# Nanobody mutations against a Burkholderiales copper-binding protein

The target is a copper-binding protein from Burkholderiales, possibly a single domain of it.

Target sequence: MRKIAITALVLASLLPAAANAQTAHAAQGIVKKLNAGAGVVTVEHGPVNSLNWPPMTMGFKVKDKALLARLKEGQKMAFEFVQEGGGYVVTKVK

Starting nanobody (both chains numbered sequentially): QVQLVEYGGGSVQAGGYLRLSCVASGSISSFLFMGWYRQAPGKERELVASILSDGTTYYADSVKGRFTISRDNAKNTVYLQMNSLKPEDTAVYYCAALGRRDPGRFYWGQGTQVTVSS

Modelled complex:
Amino acid sequence: MRKIAITALVLASLLPAAANAQTAHAAQGIVKKLNAGAGVVTVEHGPVNSLNWPPMTMGFKVKDKALLARLKEGQKMAFEFVQEGGGYVVTKVK
Amino acid sequence: QVQLVEYGGGSVQAGGYLRLSCVASGSISSFLFMGWYRQAPGKERELVASILSDGTTYYADSVKGRFTISRDNAKNTVYLQMNSLKPEDTAVYYCAALGRRDPGRFYWGQGTQVTVSS
């Protein structure tokens, strides 16, 4: 009787879960409220042309603690964000 | 898919009040943003008041203390209580919303006229 050892090499994708391509959108505005504990910034921002958004005041998540530490209420900022998890996440502050 | 319909516009004298309502239709069960914009003749459309999904509100400086935004999620309705109305509040008022599930899709109502006479 033959013993057949079948080693299935599953080529597990080493693609990081965060490597999914996301469209970055640019905006600028004024920080109206900063909730550092929740990692949320409320921004009164101008139009977002890439999304055809009017000016609005909206909450953005800030996951990067270095970005979060640079923000202050009343600050004018230019920033980039992506859509993630049913909300919007700041990825860059210029 | 989402339709927004404004109600409650009309004419009042200065110092009066109106309550606007915006009824959402379709399958929108939540929103990241709902708000009221207004546009006076010859001016750009401006955000007046908004409410986020977490209940956070915003008011333009020109209406703070006079206008109140609120919502009734069971009725898919957002309200704007407008008190101490001034002639400068005369405009077409638009309901607007940002859907959570649509990729960044922003919805507008058709607008309702508010006229405040001195």

All structures and effects on binding described here are computed predictions, not measurements.

## Step 1: Y58W, L98I

With Y58W in CDR2 and L98I in CDR3, computed binding drops sharply. In the parent sequence, Y58 hydrogen-bonds to target E44 and rests against target T57, while L98 lies on target W53 and M58. The variant cannot be placed reliably, so poor fit of the larger ring or the β-branched isoleucine is only a possibility.

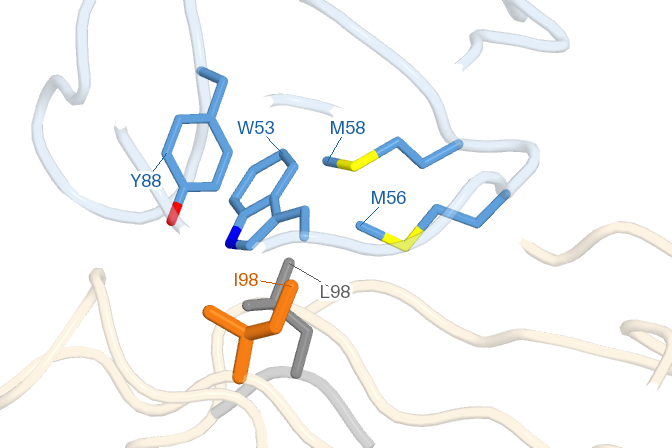
Binder L98I near target W53, M56, M58 and Y88, with the old side chain gray, the new one orange and target residues blue. Here and below, any dashes link polar atoms that lie close in one sampled model; the discussion ignores those that don't recur across predictions.

## Step 2: S50A, Y58I, F106L

S50A, Y58I and F106L give a large predicted loss. Binder S50 only grazes target T57, but Y58I removes the hydroxyl that bonds to target E44, and F106L removes the CDR3 ring covering target P54 and M56. No dependable pose shows which matters.

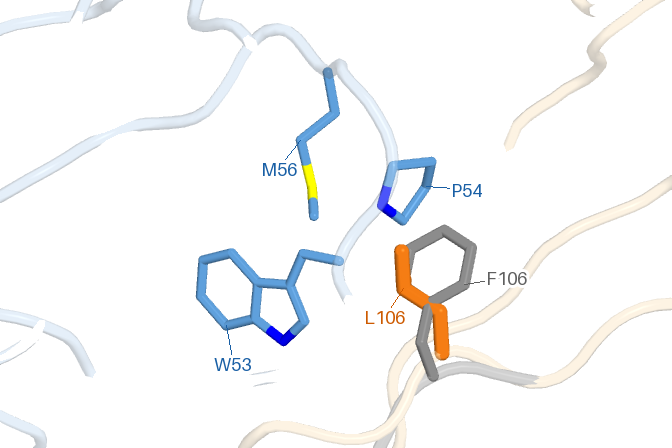
Binder F106L, laid onto the parent pose, with target W53, P54 and M56.

## Step 3: L32V, L98K, D102E

The combination of L32V, L98K and D102E is expected to hurt badly. Valine shortens the CDR1 side chain that meets target Y88, and binder D102 has no lasting contact to lose. The pose is uncertain, but a lysine charge beside nonpolar target W53 and M58 is plausibly costly.

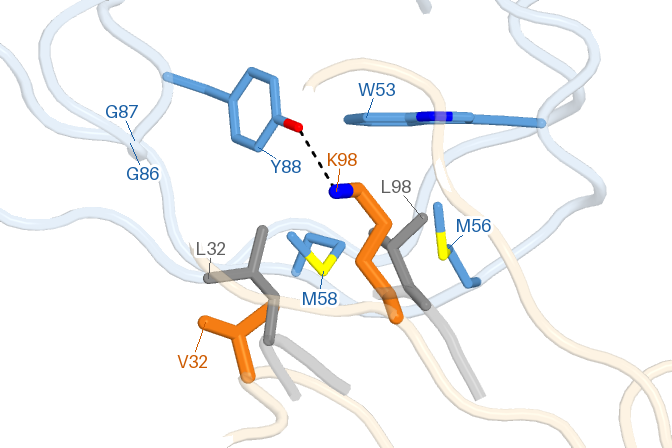
Binder L98K and L32V near target W53, M56, M58 and Y88.

## Step 4: F33I, L98W, F106Y

The modelled interaction gets much weaker with F33I, L98W and F106Y. Binder F33 and F106 both lie against target M56, with L98 on neighboring W53 and M58. Reshaping all three may spoil this hydrophobic fit, though the variant has no trustworthy pose.

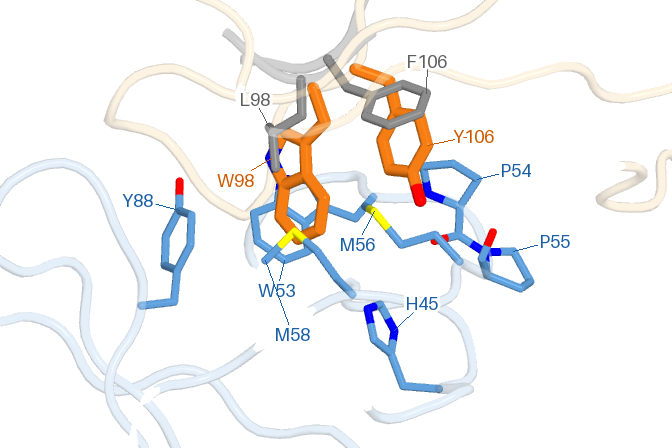
Binder F106Y and L98W, laid onto the parent pose, near target W53, P54, M56 and M58.

## Step 5: L32T, R100I, P103I

Computed binding goes down with L32T, R100I and P103I. The smaller T32 keeps little of leucine's contact with target Y88. Binder I100 still touches target G86, but its backbone bonds to target Q83 in place of arginine's bond to G86, and I103 makes only glancing contacts. Binder G104 also loses its backbone bond to Y88, so a looser hold on that tyrosine may contribute.

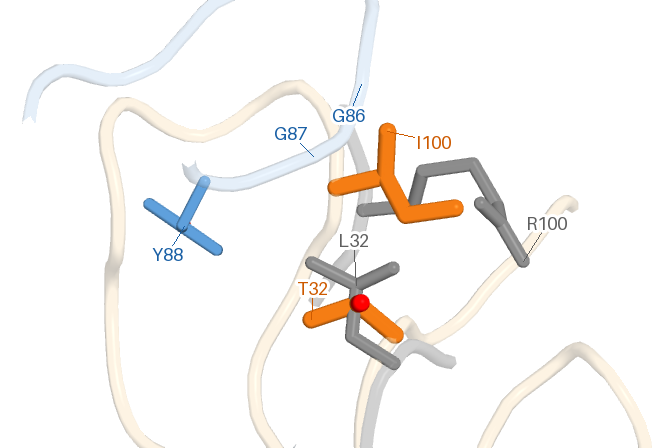
Binder R100I and L32T with target G86, G87 and Y88.

## Step 6: S53D

S53D, in CDR2, brings a predicted gain and enters the parent sequence. Neither serine nor aspartate contacts the target consistently, so the contacts do not explain the result.

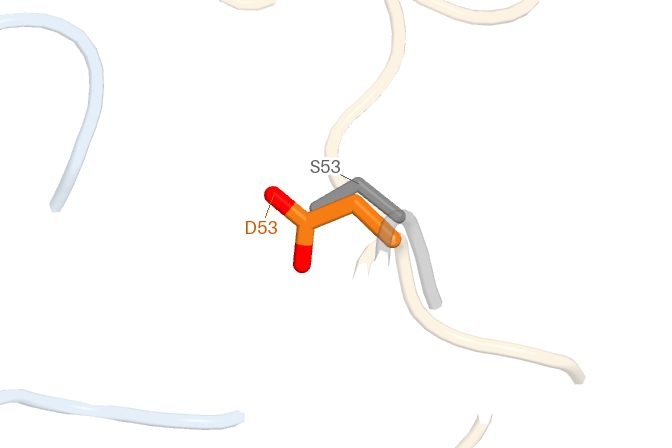
Binder S53D, with no target residue close enough to be drawn.

## Step 7: L98F, G99K, R101H

Three CDR3 mutations, L98F, G99K and R101H, produce a large predicted loss. F98 keeps the leucine's contacts, now target W53, M56 and M58. K99 finds no steady partner, and H101 lacks arginine's backbone bond to target Q83. The backbone bond to target W53 passes from binder G104 to P103, and target M58 trades binder F33 for L32, suggesting an unfavorable shift of the loops.

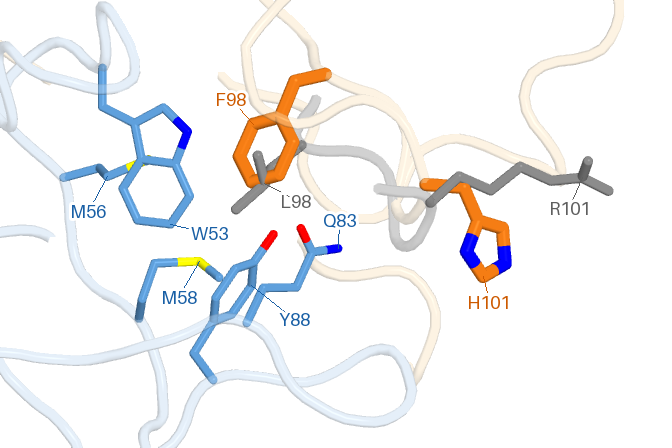
Binder L98F and R101H near target W53, M56, M58, Q83 and Y88.

## Step 8: L52R, G104I

L52R with G104I sends computed binding far down. In the parent sequence, L52 rests on target M58, and the G104 backbone bonds to target W53 and Q83. A charge beside the methionine or a branched residue in the loop could interfere, but no reliable pose distinguishes them.

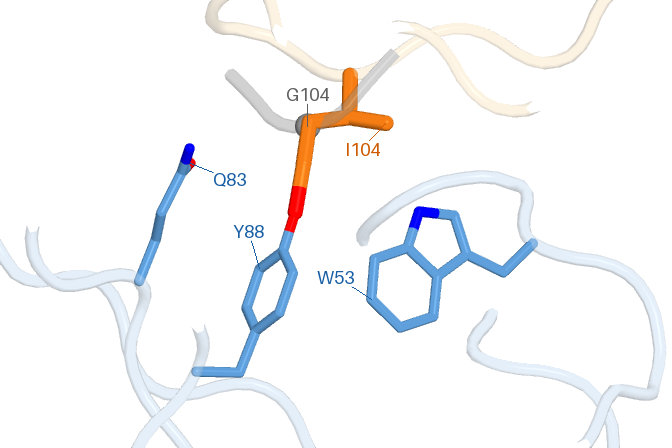
Binder G104I with target W53, Q83 and Y88.

## Step 9: L32H

On its own, L32H is expected to hurt. Histidine keeps the contact with target Y88, reaches target G86 and hydrogen-bonds to its backbone. The added contacts do not account for the loss, and they show that a new hydrogen bond need not be a net benefit.

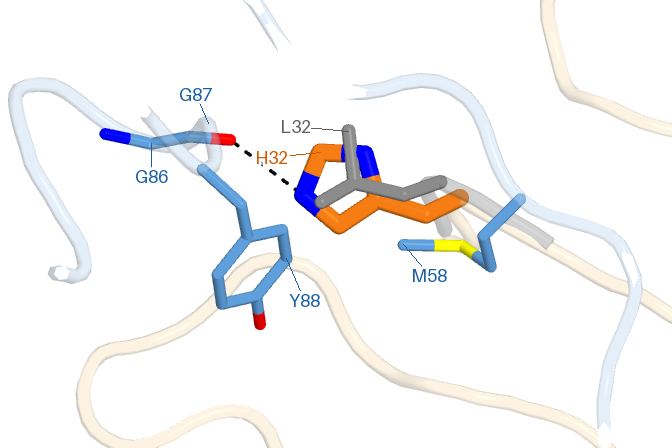
Binder L32H with target M58, G86, G87 and Y88.

## Step 10: S50N, L98R

A much weaker modelled interaction follows S50N and L98R. Asparagine enlarges a binder residue that scarcely reaches target T57, while arginine puts a charge where leucine meets target W53, M56 and M58. That mismatch is a plausible cause, although the pose is unresolved.

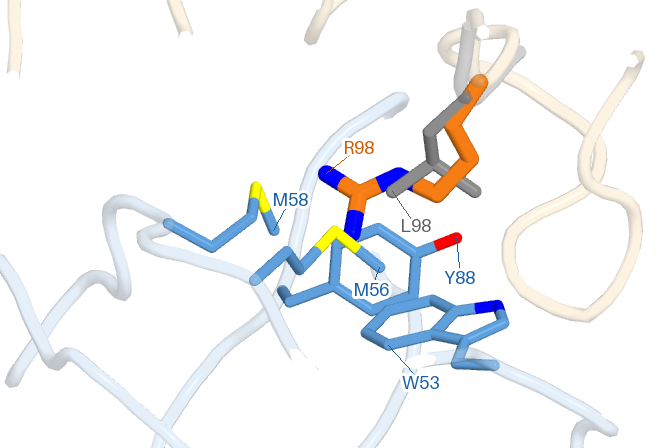
Binder L98R, laid onto the parent pose, with target W53, M56, M58 and Y88.

## Step 11: L32H, T56D

Computed binding goes up with L32H and T56D, and both are carried forward. H32 again lies on target Y88 and bonds to the target G86 backbone, while binder F33 loses contact with target M58. Binder T56 only brushed target K33, whereas D56 forms a salt bridge with it. Since this variant differs from step 9 only by T56D, the gain traces to that mutation, probably through the charge pair.

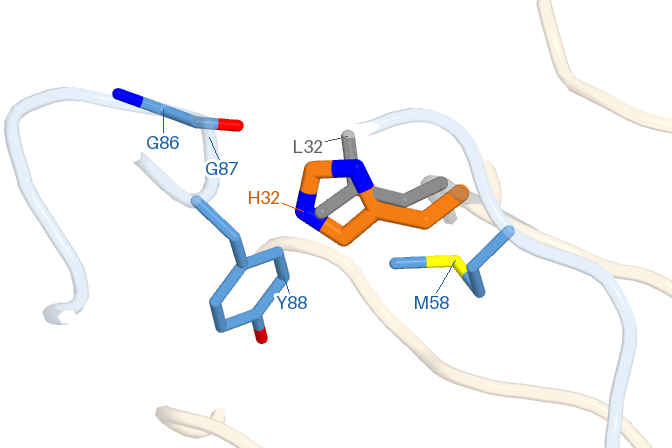
Binder L32H beside target M58, G86, G87 and Y88.

## Step 12: L52Q, R100Q, R105S

L52Q, R100Q and R105S are expected to hurt considerably. Q52 stays against target M58 and adds a hydrogen bond to the target G59 backbone. Binder position 100 remains marginal, and 105 has no steady contact either way. Binder Y58 loses target T42 and L98 loses target M56. Removing two arginines might alter CDR3's shape or charge, but the contacts offer no clear cause.

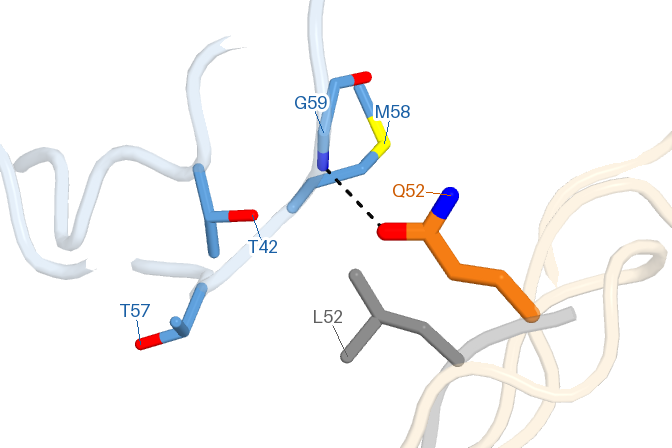
Binder L52Q with target T42, T57, M58 and G59.

## Step 13: L52Q, G99E, G104R

The modelled interaction gets stronger with L52Q, G99E and G104R, and all three join the parent sequence. Q52 again touches target M58 and bonds to the G59 backbone. E99 and R104 merely skim target Y88 and L51, respectively, and glycine 104's backbone bonds to target W53 and Y88 disappear.

Elsewhere, binder R100 gains a backbone bond to target Q83 and contact with G86, and framework L47 reaches target T57. Binder Y58 loses target T42, and L98 loses both target methionines. Replacing two glycines may settle CDR3 into a better conformation, but no single mutation can be credited.

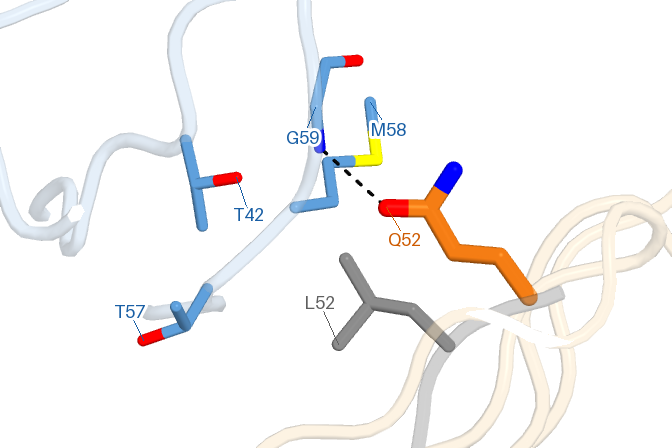
Binder L52Q near target T42, T57, M58 and G59.

## Step 14: Y58S, R101K

Y58S and R101K leave computed binding about level and are not kept. S58 preserves the contact with target T57, and K101 the backbone bond to target Q83. Binder T57 gains a backbone bond to target K33, and binder D61 a salt bridge with target K32. The tyrosine, no longer bonded to target E44 in this parent sequence, appears dispensable here.

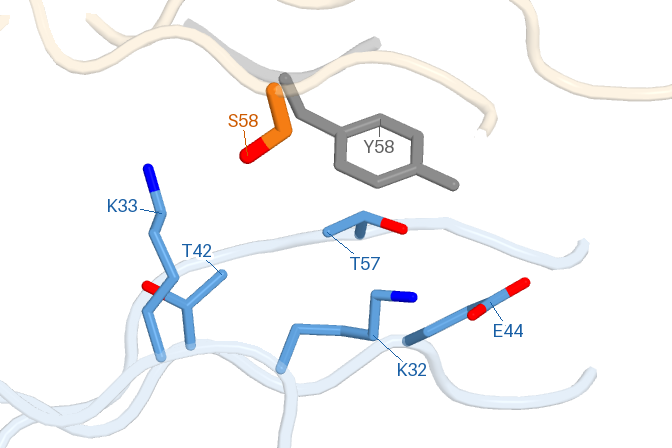
Binder Y58S with target K32, K33, T42, E44 and T57.

## Step 15: S50D, L98S, R104N

S50D, L98S and R104N cause a large predicted loss. The nanobody adopts a different pose, with D50 paired to target R70, S98 barely reaching target A66, and N104 grazing target K63 and K65. Losing leucine's contact with target W53 and Y88 may help release the original site, and the new salt bridge does not compensate.

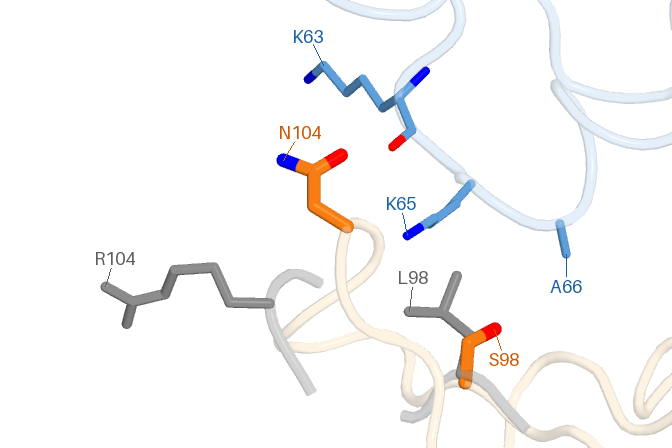
Binder L98S and R104N, with the old binder laid onto the new pose, near target K63, K65 and A66.

## Step 16: Q52E, L98M, R104W

Computed binding falls steeply with Q52E, L98M and R104W. E52 and M98 keep their predecessors' contacts, and W104 sits more fully on target L51, but binder R101 loses its backbone bond to target Q83. That loss or the new charge beside target M58 may contribute, though the contacts change little for so large an effect.

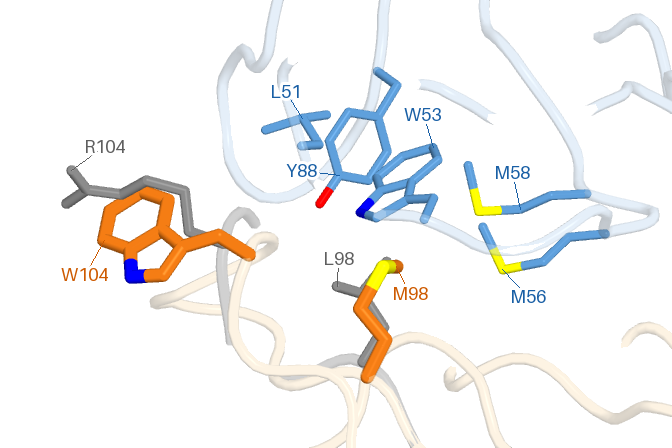
Binder L98M and R104W near target L51, W53, M56, M58 and Y88.

## Step 17: D56E

D56E makes little difference to the modelled interaction, and the parent sequence keeps aspartate. The longer glutamate retains the salt bridge with target K33, suggesting that charge matters more than reach here.

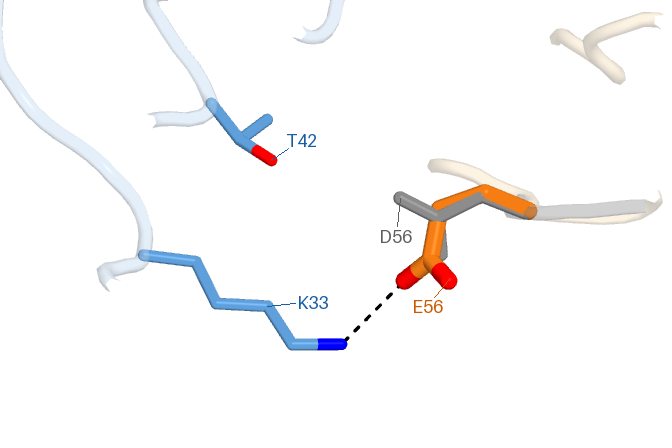
Binder D56E with target K33 and T42.

## Step 18: F33H, D56E, F106Y

Together, F33H, D56E and F106Y give a large predicted loss. E56 keeps its bridge to target K33 and adds contacts with target N35 and V40. H33 moves from target M56 to M58, while Y106 stays on target P54 and M56. Because D56E alone is neutral, the likelier cause is one or both of the more polar rings on this hydrophobic surface.

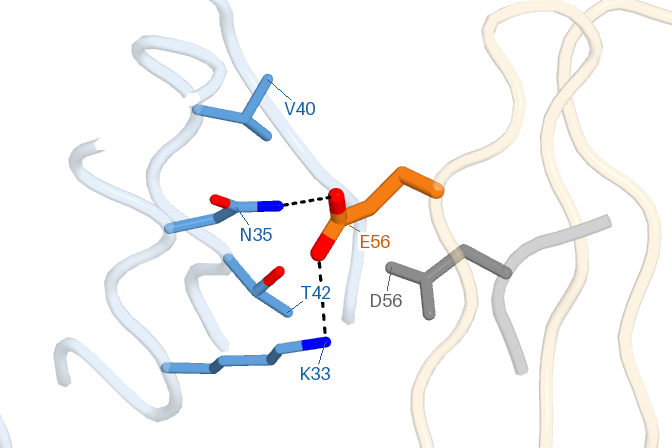
Binder D56E with target K33, N35, V40 and T42.

## Final design

The best design comes from step 13 and carries L32H, L52Q, S53D, T56D, G99E and G104R. Its computed binding is far above that of the start, and its interface is predicted with confidence.

Final sequence: QVQLVEYGGGSVQAGGYLRLSCVASGSISSFHFMGWYRQAPGKERELVASIQDDGDTYYADSVKGRFTISRDNAKNTVYLQMNSLKPEDTAVYYCAALERRDPRRFYWGQGTQVTVSS

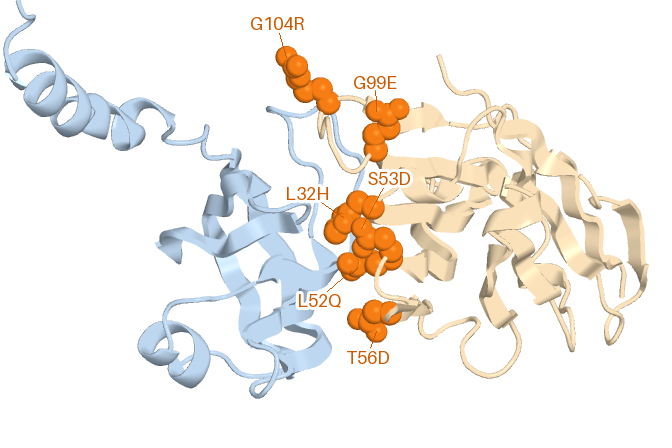
The final complex, with the target pale blue, the binder pale orange and side chains that differ from the start as orange spheres.

## What the target favors

The predictions favor nonpolar and aromatic cover over the target's W53 to M58 stretch. Binder Y37, F106 and W108 meet target P54, with Y37 also bonding to the target P55 backbone. Binder F33, L47 and F106 cover target M56, while L98 and P103 lie against target W53 and Y88. Every variant altering binder F33, L98 or F106 has a large predicted loss, although each also carries other mutations.

Around this core, the models favor an acidic side chain at binder position 56 opposite target K33, with aspartate and glutamate about equal. Binder R100 and R101 bond to target Q83 through their backbones. Binder Q52 and H32 reach the backbones of target G59 and G86, but each is retained only as part of a combination, and L32H alone is a predicted loss. Aspartate at binder position 53 is favored without a direct contact, and position 58 appears to tolerate a small residue.

The predictions argue against adding charge or polarity to the hydrophobic core, reshaping binder L98 even conservatively, and judging a mutation by its new contacts alone.